The antibody in this run covers a largely helical surface of a DUF4327 family protein from an unclassified member of the Cyanobacteriota. Leucines and aromatic side chains form a hydrophobic patch there, with basic residues on one side and glutamates on the other.

Target sequence: MSQQVAHPMEKFQRQVRSLVQSKLVKPTDSLWKIALLFGEEWSFWKRELEDFGFSMQDPISELLLVETWEEAE

Starting Fv: VH: EVQLVQSGAEVKKPGSSVKVSCKASGGTFSDSAISWVRQAPGQGLEWMGGYRPFTGVPNYAQKFQGRVTITADESTSTAYMELSSLRSEDTAVYYCARDRDDDESPFGFLTYFFAYWGQGTLVTVSS VL: DIQMTQSPSSLSASVGDRVTITCRASQSVYTFLNWYQQKPGKAPKLLIYDTDKLESGVPSRFSGSGSGTDFTLTISSLQPEDFATYYCQQSLFSRSTFGQGTKLEIK

Folding the sequences together gives this model.
């Protein structure tokens, strides 16, 4: 099949889904809620999320609904 | 398969800096985190910091913030740890370590687990 | 930083004994806890990751359990090659801390 190397945002999404499944965050929490979990690296992921049109006030569930990730510039 | 080979032992004076290298072979350099862990003689393991080449953003233990710099050169598959303002209590064996490269890891961007270790580099700080 | 405290700091045991080593975190690390074995003059070796998952090539006599703040490494029947120092390690929130270690000696 086509997916030998997952898009970085797909890997990020899977890990956020795992956080929800482990009850570390709720799907209704805003994306700000996960910032502390990624520590210093949050600035990288915040930029990536904003480039894909997310706001940090958006709920985690909106991130989890993305079915395909296009390659970012 | 994955091997980590570190630079050789160093003898340094207080106040100077040391830069230890760690060359990786096998696997994909950019896909897993690289950490530095030290061990003073007769003491336990101490995590100094970690670096994920993918994000380019290092994380440092609070104790070492301001004195440690972790960098990497993807073209040579080599990571570096530089520790400045050396004191005698910095005498230790310094290890590099890497997570397993596994796309199926549920928490790979959040955690460090050290599947692969370098052989260690003894740094001795004395006058 | 999250503090990790191991118990005991050292113990003596005989081949064939069942050994348990505990690790306590100063706050919940959920299941993000790993165990390492280190022999004198050698780099540490990963035994258990994510609380209870056995690293490839590690004998099944090693097992891990726990969650939150309290974790246990168990060796069900001690072998001569198991005499070493054992470390727990948490890695929650992009930072890591090791316990102070538990030295397991032959009795």
């Amino acid at each position: 099949m086509s997916q030998q190397v997952a898009h970085p945002m797909e890997k990020f999404q899977r890990q956020v889904r795992s956080l929800v499944q482990s009850k570390l965050v709720k799907p209704t929490d805003s994306l700000w809620k996960i910032a502390l979990l990624f520590g210093e690296e949050w600035s990288f992921w915040k930029r990536e999320l904003e480039d894909f049109g997310f706001s940090m006030q958006d709920p985690i569930s909106e991130l989890l609904l993305v079915e395909t990730w296009e390659e970012a510039e | 398969e994955v091997q980590l080979v570190q630079s050789g032992a160093e003898v340094k004076k207080p106040g100077s800096s040391v830069k230890v290298s760690c060359k990786a072979s096998g696997g994909t350099f950019s896909d897993s985190a690289i950490s530095w862990v030290r061990q003073a003689p007769g003491q336990g393991l101490e995590w100094m910091g970690g670096y994920r080449p993918f994000t380019g953003v290092p994380n440092y233990a609070q104790k070492f913030q301001g004195r440690v710099t972790i960098t990497a050169d993807e073209s040579t598959s080599t990571a570096y740890m530089e520790l400045s303002s050396l004191r005698s209590e910095d005498t230790a064996v310094y290890y590099c370590a890497r997570d397993r490269d596994d796309d199926e890891s549920p928490f790979g961007f959040l955690t460090y687990f050290f599947a692969y270790w370098g052989q260690g580099t003894l740094v001795t700080v004395s006058s | 930083d999250i503090q990790m405290t191991q118990s005991p700091s050292s113990l003596s045991a005989s081949v064939g004994d069942r050994v348990t080593i505990t690790c306590r975190a100063s706050q919940s690390v959920y299941t993000f806890l790993n165990w390492y074995q280190q022999k004198p003059g050698k780099a540490p070796k990963l035994l258990i990751y994510d609380t209870d998952k056995l690293e490839s090539g590690v004998p099944s006599r090693f097992s891990g359990s726990g969650s939150g703040t309290d974790f246990t490494l168990t060796i069900s029947s001690l072998q001569p090659e198991d005499f070493a120092t054992y470390y727990c390690q948490q890695s929650l929130f992009s930072r890591s801390t090791f316990g102070q270690g538990t030295k397991l000696e032959i009795k």

All structures and binding changes here come from a prediction model's assessment of each variant's interface, and none is measured. Antibody residues are marked HC (heavy chain) or LC (light chain), and unmarked residues belong to the target. Numbering is sequential along each chain.

At the start, CDR-H3 lays HC F107, HC F109 and HC L110 across a surface that includes F12, Q15, L19 and F38. CDR-H2 meets E41, F44 and W45, while the light chain covers L24 and L37 and forms a salt bridge with E40.

## Design 1: HC 110

HC L110F is predicted to be neutral, so the starting Fv remains the current lead. The leucine rests against L19, L37 and F38, while the phenylalanine trades L37 for Q15. This hydrophobic spot seems to accept either bulky side chain.

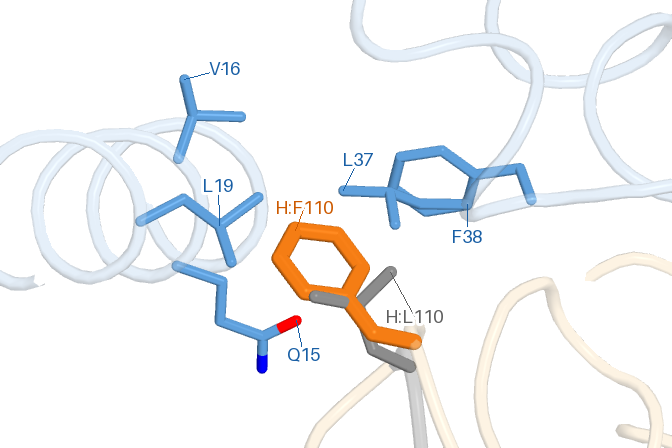
HC L110F near Q15, L19, L37 and F38, with the old side chain gray, the new one orange and target residues blue. Throughout, dashed lines are the polar contacts of just the one model drawn; the text goes by what most predictions agree on, which may be fewer bonds.

## Design 2: HC 55, HC 114 and LC 93

HC T55S, HC F114L and LC F93L together give a poorer predicted binder, with no reliable pose. Serine lacks the methyl group of HC T55, which lies against F44 and W45 and hydrogen-bonds to E41. Leucine replaces the LC F93 ring beside L37. Either might matter, as might HC F114, despite having no consistent target contact.

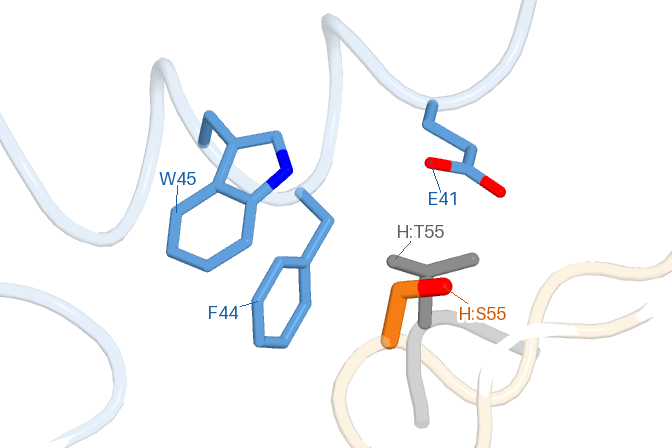
HC T55S beside E41, F44 and W45.

## Design 3: HC 103

HC D103G outperforms in silico and becomes the current lead. The aspartate's salt bridge to K11 disappears, and glycine only grazes K11, R14 and Q15. However, HC D102 and HC S105 gain backbone hydrogen bonds to Q15. Glycine's flexibility probably lets the loop settle around that glutamine.

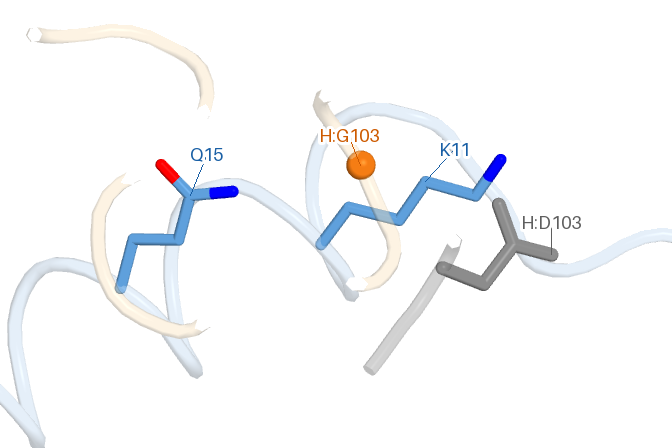
HC D103G near K11 and Q15, with the old binder overlaid on the new pose.

## Design 4: HC 102

HC D102E makes no real difference to predicted binding and is not kept. Both residues reach Q15 through a backbone hydrogen bond, which plausibly makes side-chain length unimportant here.

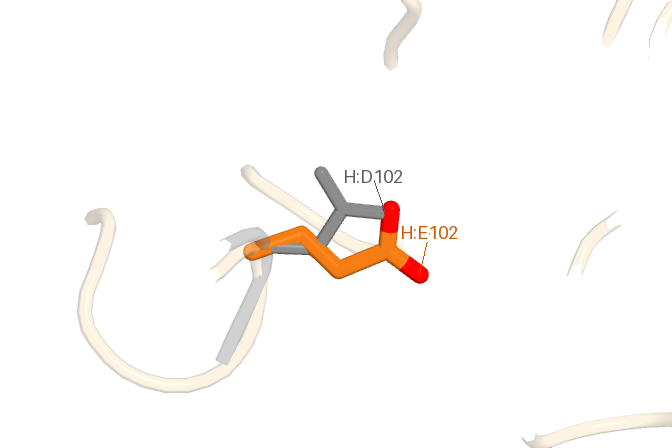
HC D102E, with no target residue close enough to draw.

## Design 5: LC 93

LC F93G is predicted to be strongly deleterious, and the model cannot place the antibody with confidence. In the current lead, this CDR-L3 ring lies against L24 and L37. Glycine likely leaves those leucines uncovered and may also loosen the loop.

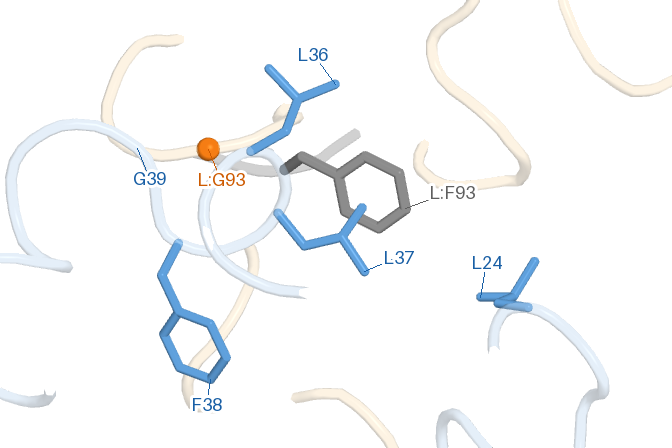
LC F93G near L24, L36, L37 and F38.

## Design 6: HC 55, HC 108 and LC 93

Combining HC T55M, HC G108S and LC F93A yields a much poorer predicted binder whose pose is uncertain. Methionine lacks the hydroxyl that threonine offers E41, and serine may constrain the backbone where HC G108 bonds to Q15. Alanine removes the ring beside L24 and L37, echoing design 5, but the effects cannot be separated.

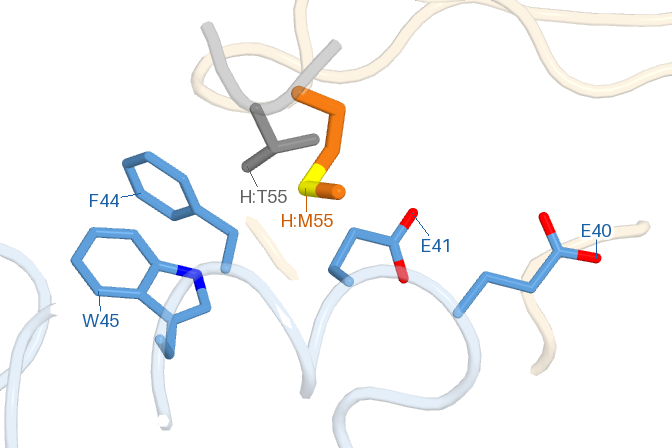
HC T55M among E40, E41, F44 and W45.

## Design 7: HC 57, HC 102 and HC 110

HC V57I, HC D102E and HC L110F are jointly predicted to be beneficial, and all three enter the current lead. The larger isoleucine adds F44 to valine's contacts with E40 and E41. HC F110 keeps L19 and F38, exchanging L37 for Q15 and I34. HC E102 retains its backbone bond to Q15, though LC S94 loses one to the F38 backbone.

The substitutions at HC 102 and HC 110 were each neutral alone. That makes isoleucine a tempting explanation, but the gain could equally need the combination.

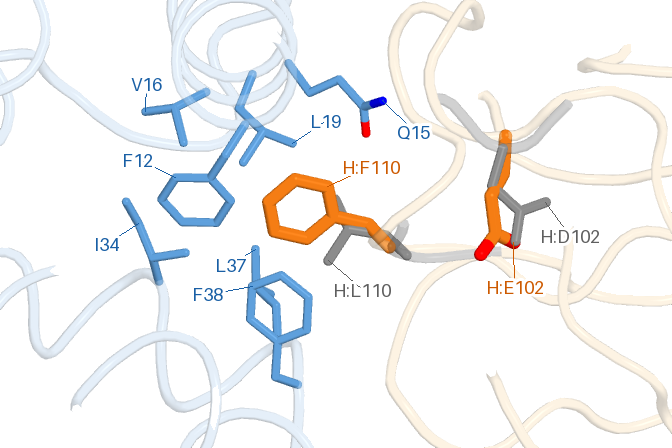
HC L110F and HC D102E, with Q15, L19, I34 and F38.

## Design 8: HC 103, LC 92 and LC 94

With HC G103H, LC L92W and LC S94Y, the antibody underperforms in silico. Tryptophan makes a new contact with L37, and tyrosine settles against F38 and G39, which serine only brushed. Histidine finds no stable partner. HC E102 and HC S105 lose their backbone bonds to Q15, although HC P106 gains one, and HC E104 loses its salt bridge to K11. The disturbance to CDR-H3 may outweigh the added packing.

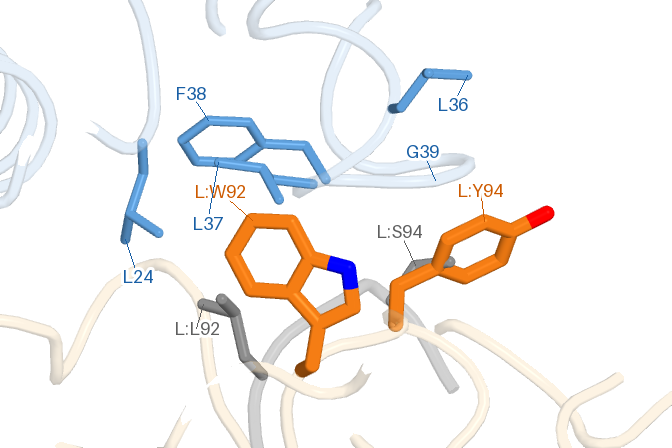
LC S94Y and LC L92W near L37, F38 and G39.

## Design 9: LC 31

LC T31F comes out neutral in the prediction, leaving the current lead unchanged. Threonine has no consistent contact, whereas phenylalanine reaches S22 and L24. LC F93 also picks up L36, and LC S94 bonds to E41. These gains seem offset by lost heavy-chain contacts with K11, Q15 and E40.

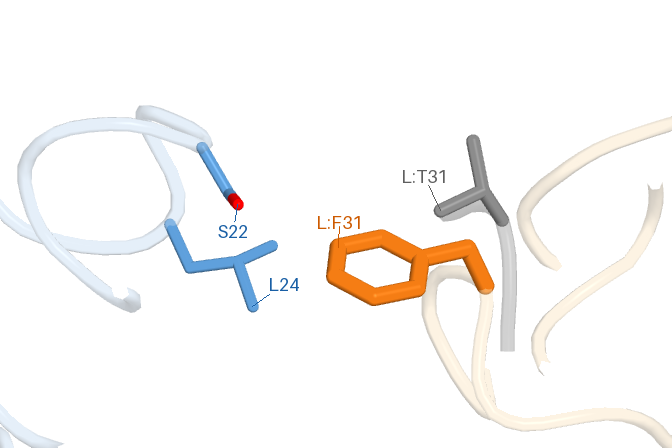
LC T31F beside S22 and L24.

## Design 10: HC 105, HC 106 and HC 107

HC S105L, HC P106R and HC F107Y make a far poorer predicted binder with no dependable pose. In the current lead, the serine's backbone bonds to Q15, the proline skims Q15 and S18, and the phenylalanine covers S18 and L19. Losing proline's rigidity while adding bulk and charge could reshape the whole loop tip.

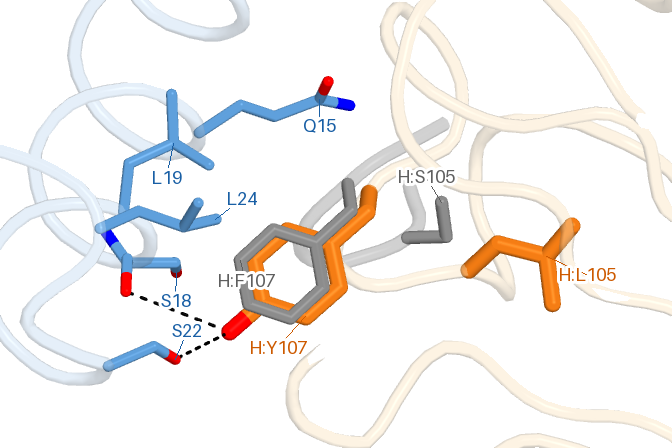
HC F107Y and HC S105L near Q15, S18 and L19.

## Design 11: HC 103, HC 109 and LC 93

HC G103L, HC F109Y and LC F93G underperform badly in silico, leaving the pose unresolved. HC F109 normally nestles among K11, F12, Q15, F38 and W45, where a hydroxyl might fit poorly. Yet this design also gives up the flexible glycine and repeats the damaging loss of LC F93, so it says little about tyrosine itself.

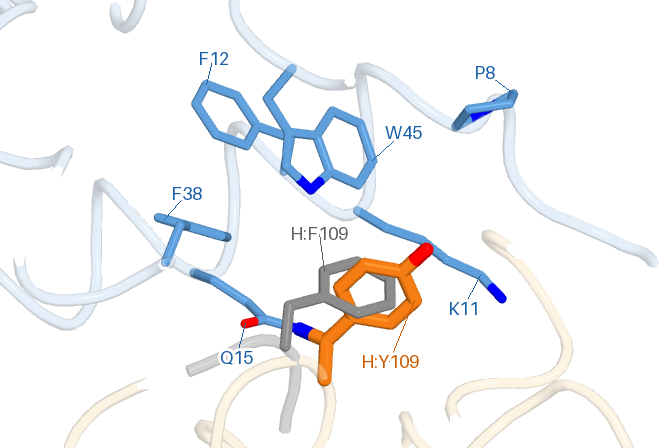
HC F109Y among K11, F12, Q15, F38 and W45.

## Design 12: HC 57, HC 103 and HC 110

The set HC I57T, HC G103D and HC F110G is predicted to be highly deleterious, and no convincing pose emerges. Threonine puts a smaller, polar group where isoleucine meets E40, E41 and F44. Aspartate undoes design 3, and glycine removes the ring over L19, I34 and F38. Each could contribute.

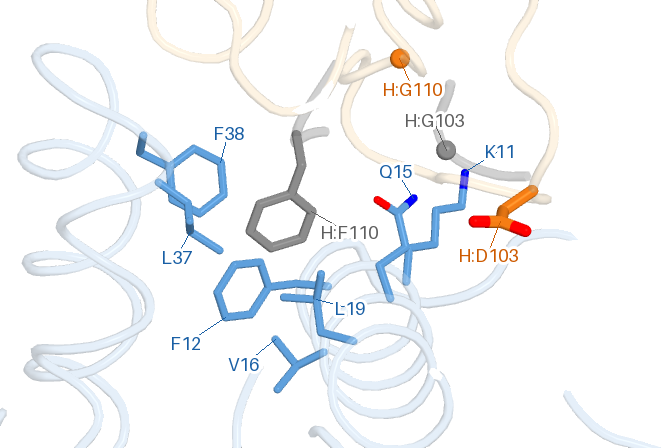
HC F110G and HC G103D near K11, Q15, L19 and F38, with the variant overlaid on the earlier pose.

## Design 13: HC 109, HC 110 and LC 30

Predicted binding falls sharply with HC F109I, HC F110N and LC Y30V, and the docking becomes uncertain. Both rings covering F38 disappear, one replaced by a polar amide, while the side chain against L24 shrinks. The hydrophobic patch probably loses too much cover.

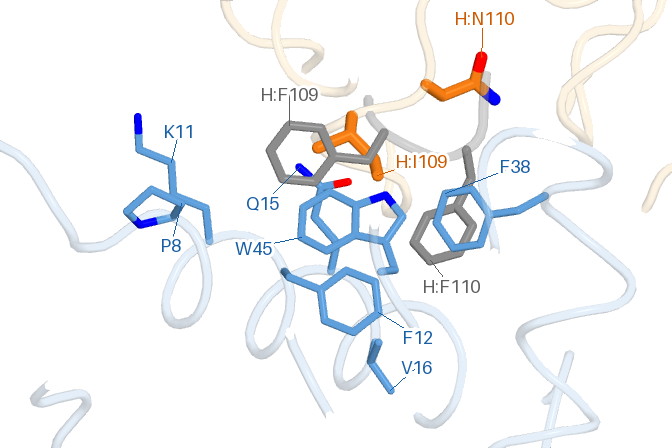
HC F109I and HC F110N near F12, Q15, F38 and W45, with the variant overlaid on the earlier pose.

## Design 14: LC 93

LC F93G, now made in the design 7 background, is again a much poorer predicted binder without a trustworthy pose. The ring it removes contacts L37 here. The same isolated result in two backgrounds argues that this position needs a substantial side chain.

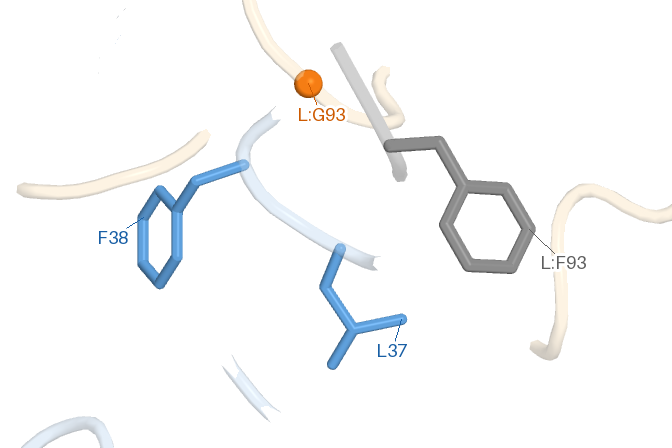
LC F93G beside L37 and F38.

## Design 15: HC 104, HC 107 and HC 108

Together, HC E104W, HC F107L and HC G108N are predicted to be severely deleterious, and the model finds no clear pose. Tryptophan cannot reproduce the glutamate's salt bridges to K11 and R14. Leucine offers S18 and L19 less surface, and asparagine may distort the backbone that bonds to Q15.

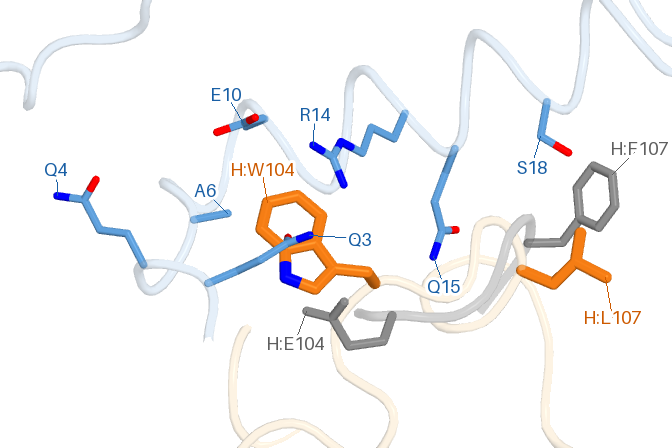
HC E104W and HC F107L near R14, Q15 and S18.

## Design 16: HC 113, LC 30 and LC 31

HC F113L, LC Y30L and LC T31F produce a better predicted binder, which takes over as the current lead. LC L30 preserves the tyrosine's contact with L24, and LC F31 adds contacts with S22 and L24. Neither residue at HC 113 consistently touches the target.

Elsewhere, HC D31 forms a salt bridge with K11, and HC E102 leans against K11 and pairs with R14. CDR-H2 gives up some contact with E40 and F44. Since LC T31F was neutral alone, the gain presumably needs at least one of its companions, perhaps through a small shift in pose.

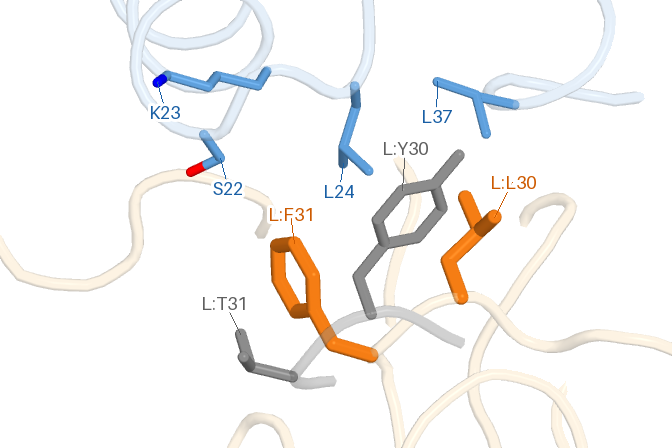
LC Y30L and LC T31F near S22 and L24.

## Design 17: HC 107, HC 110 and LC 92

HC F107T, HC F110M and LC L92Y underperform by a wide margin in silico, with no well-defined pose. The two phenylalanines flanking L19 give way to a small polar residue and a flexible one, likely eroding the hydrophobic core. Tyrosine adds bulk where leucine only grazes L37, and may also contribute.

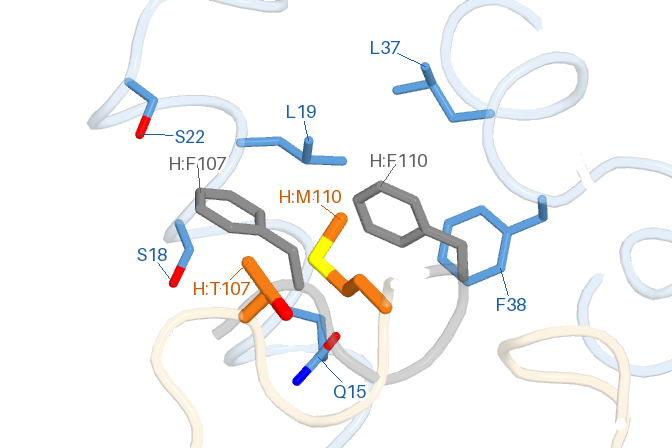
HC F110M and HC F107T near S18, L19, L37 and F38, with the variant overlaid on the earlier pose.

## Design 18: HC 55, HC 110 and LC 93

HC T55Y, HC F110L and LC F93L give a markedly poorer predicted binder. Tyrosine still lies against F44 and W45 but hydrogen-bonds to W45 instead of E41. HC R52 and HC I57 also lose packing against E41, and HC E102 against K11, while HC F54 regains F44 and LC R95 pairs with E40.

HC L110 keeps the phenylalanine's partners, and LC L93 touches L37 in place of L36. A looser hold on E41 or the missing LC ring may be responsible, but the contacts do not fully explain so large a drop.

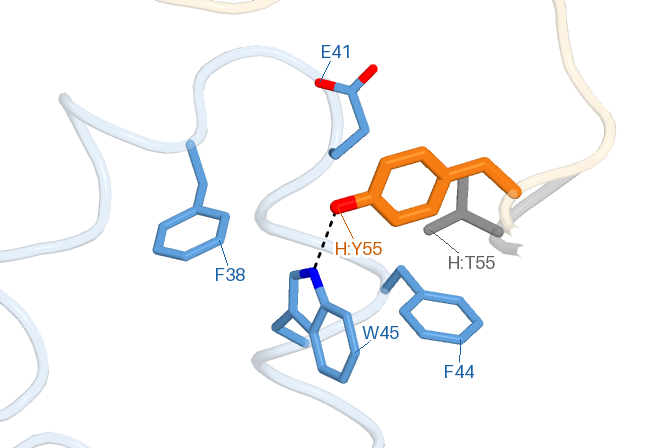
HC T55Y beside F38, E41, F44 and W45.

## What the target asks of a binder

Design 16 is the best overall, a far better predicted binder than the start, with a confidently modelled interface. It carries HC V57I, HC D102E, HC D103G, HC L110F, HC F113L, LC Y30L and LC T31F.

Final Fv: VH: EVQLVQSGAEVKKPGSSVKVSCKASGGTFSDSAISWVRQAPGQGLEWMGGYRPFTGIPNYAQKFQGRVTITADESTSTAYMELSSLRSEDTAVYYCARDRDEGESPFGFFTYLFAYWGQGTLVTVSS VL: DIQMTQSPSSLSASVGDRVTITCRASQSVLFFLNWYQQKPGKAPKLLIYDTDKLESGVPSRFSGSGSGTDFTLTISSLQPEDFATYYCQQSLFSRSTFGQGTKLEIK

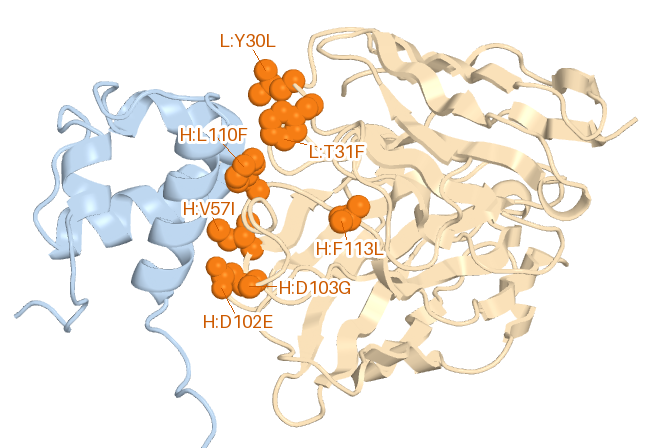
The final complex, with the target pale blue, the binder pale orange and substituted side chains as orange spheres.

The predictions favor a bulky hydrophobic center. HC F107, HC F109 and HC F110 cover F12, L19, F38 and W45, with leucine also tolerated at HC 110 in the starting background. LC F93 sits by L36 and L37, and LC L30, LC F31 and LC F32 surround L24.

Around that center, they favor glycine at HC 103 and a loop that offers its backbone to Q15. Acidic HC D31 and HC E102 complement K11 and R14, while HC R52, HC T55 and LC S94 supply polar partners for E41.

The clearest thing to avoid is stripping the side chain from LC 93. Designs that shrink several central rings, rebuild the CDR-H3 tip or replace HC T55 also fare poorly in the predictions, although that evidence comes only from combined substitutions.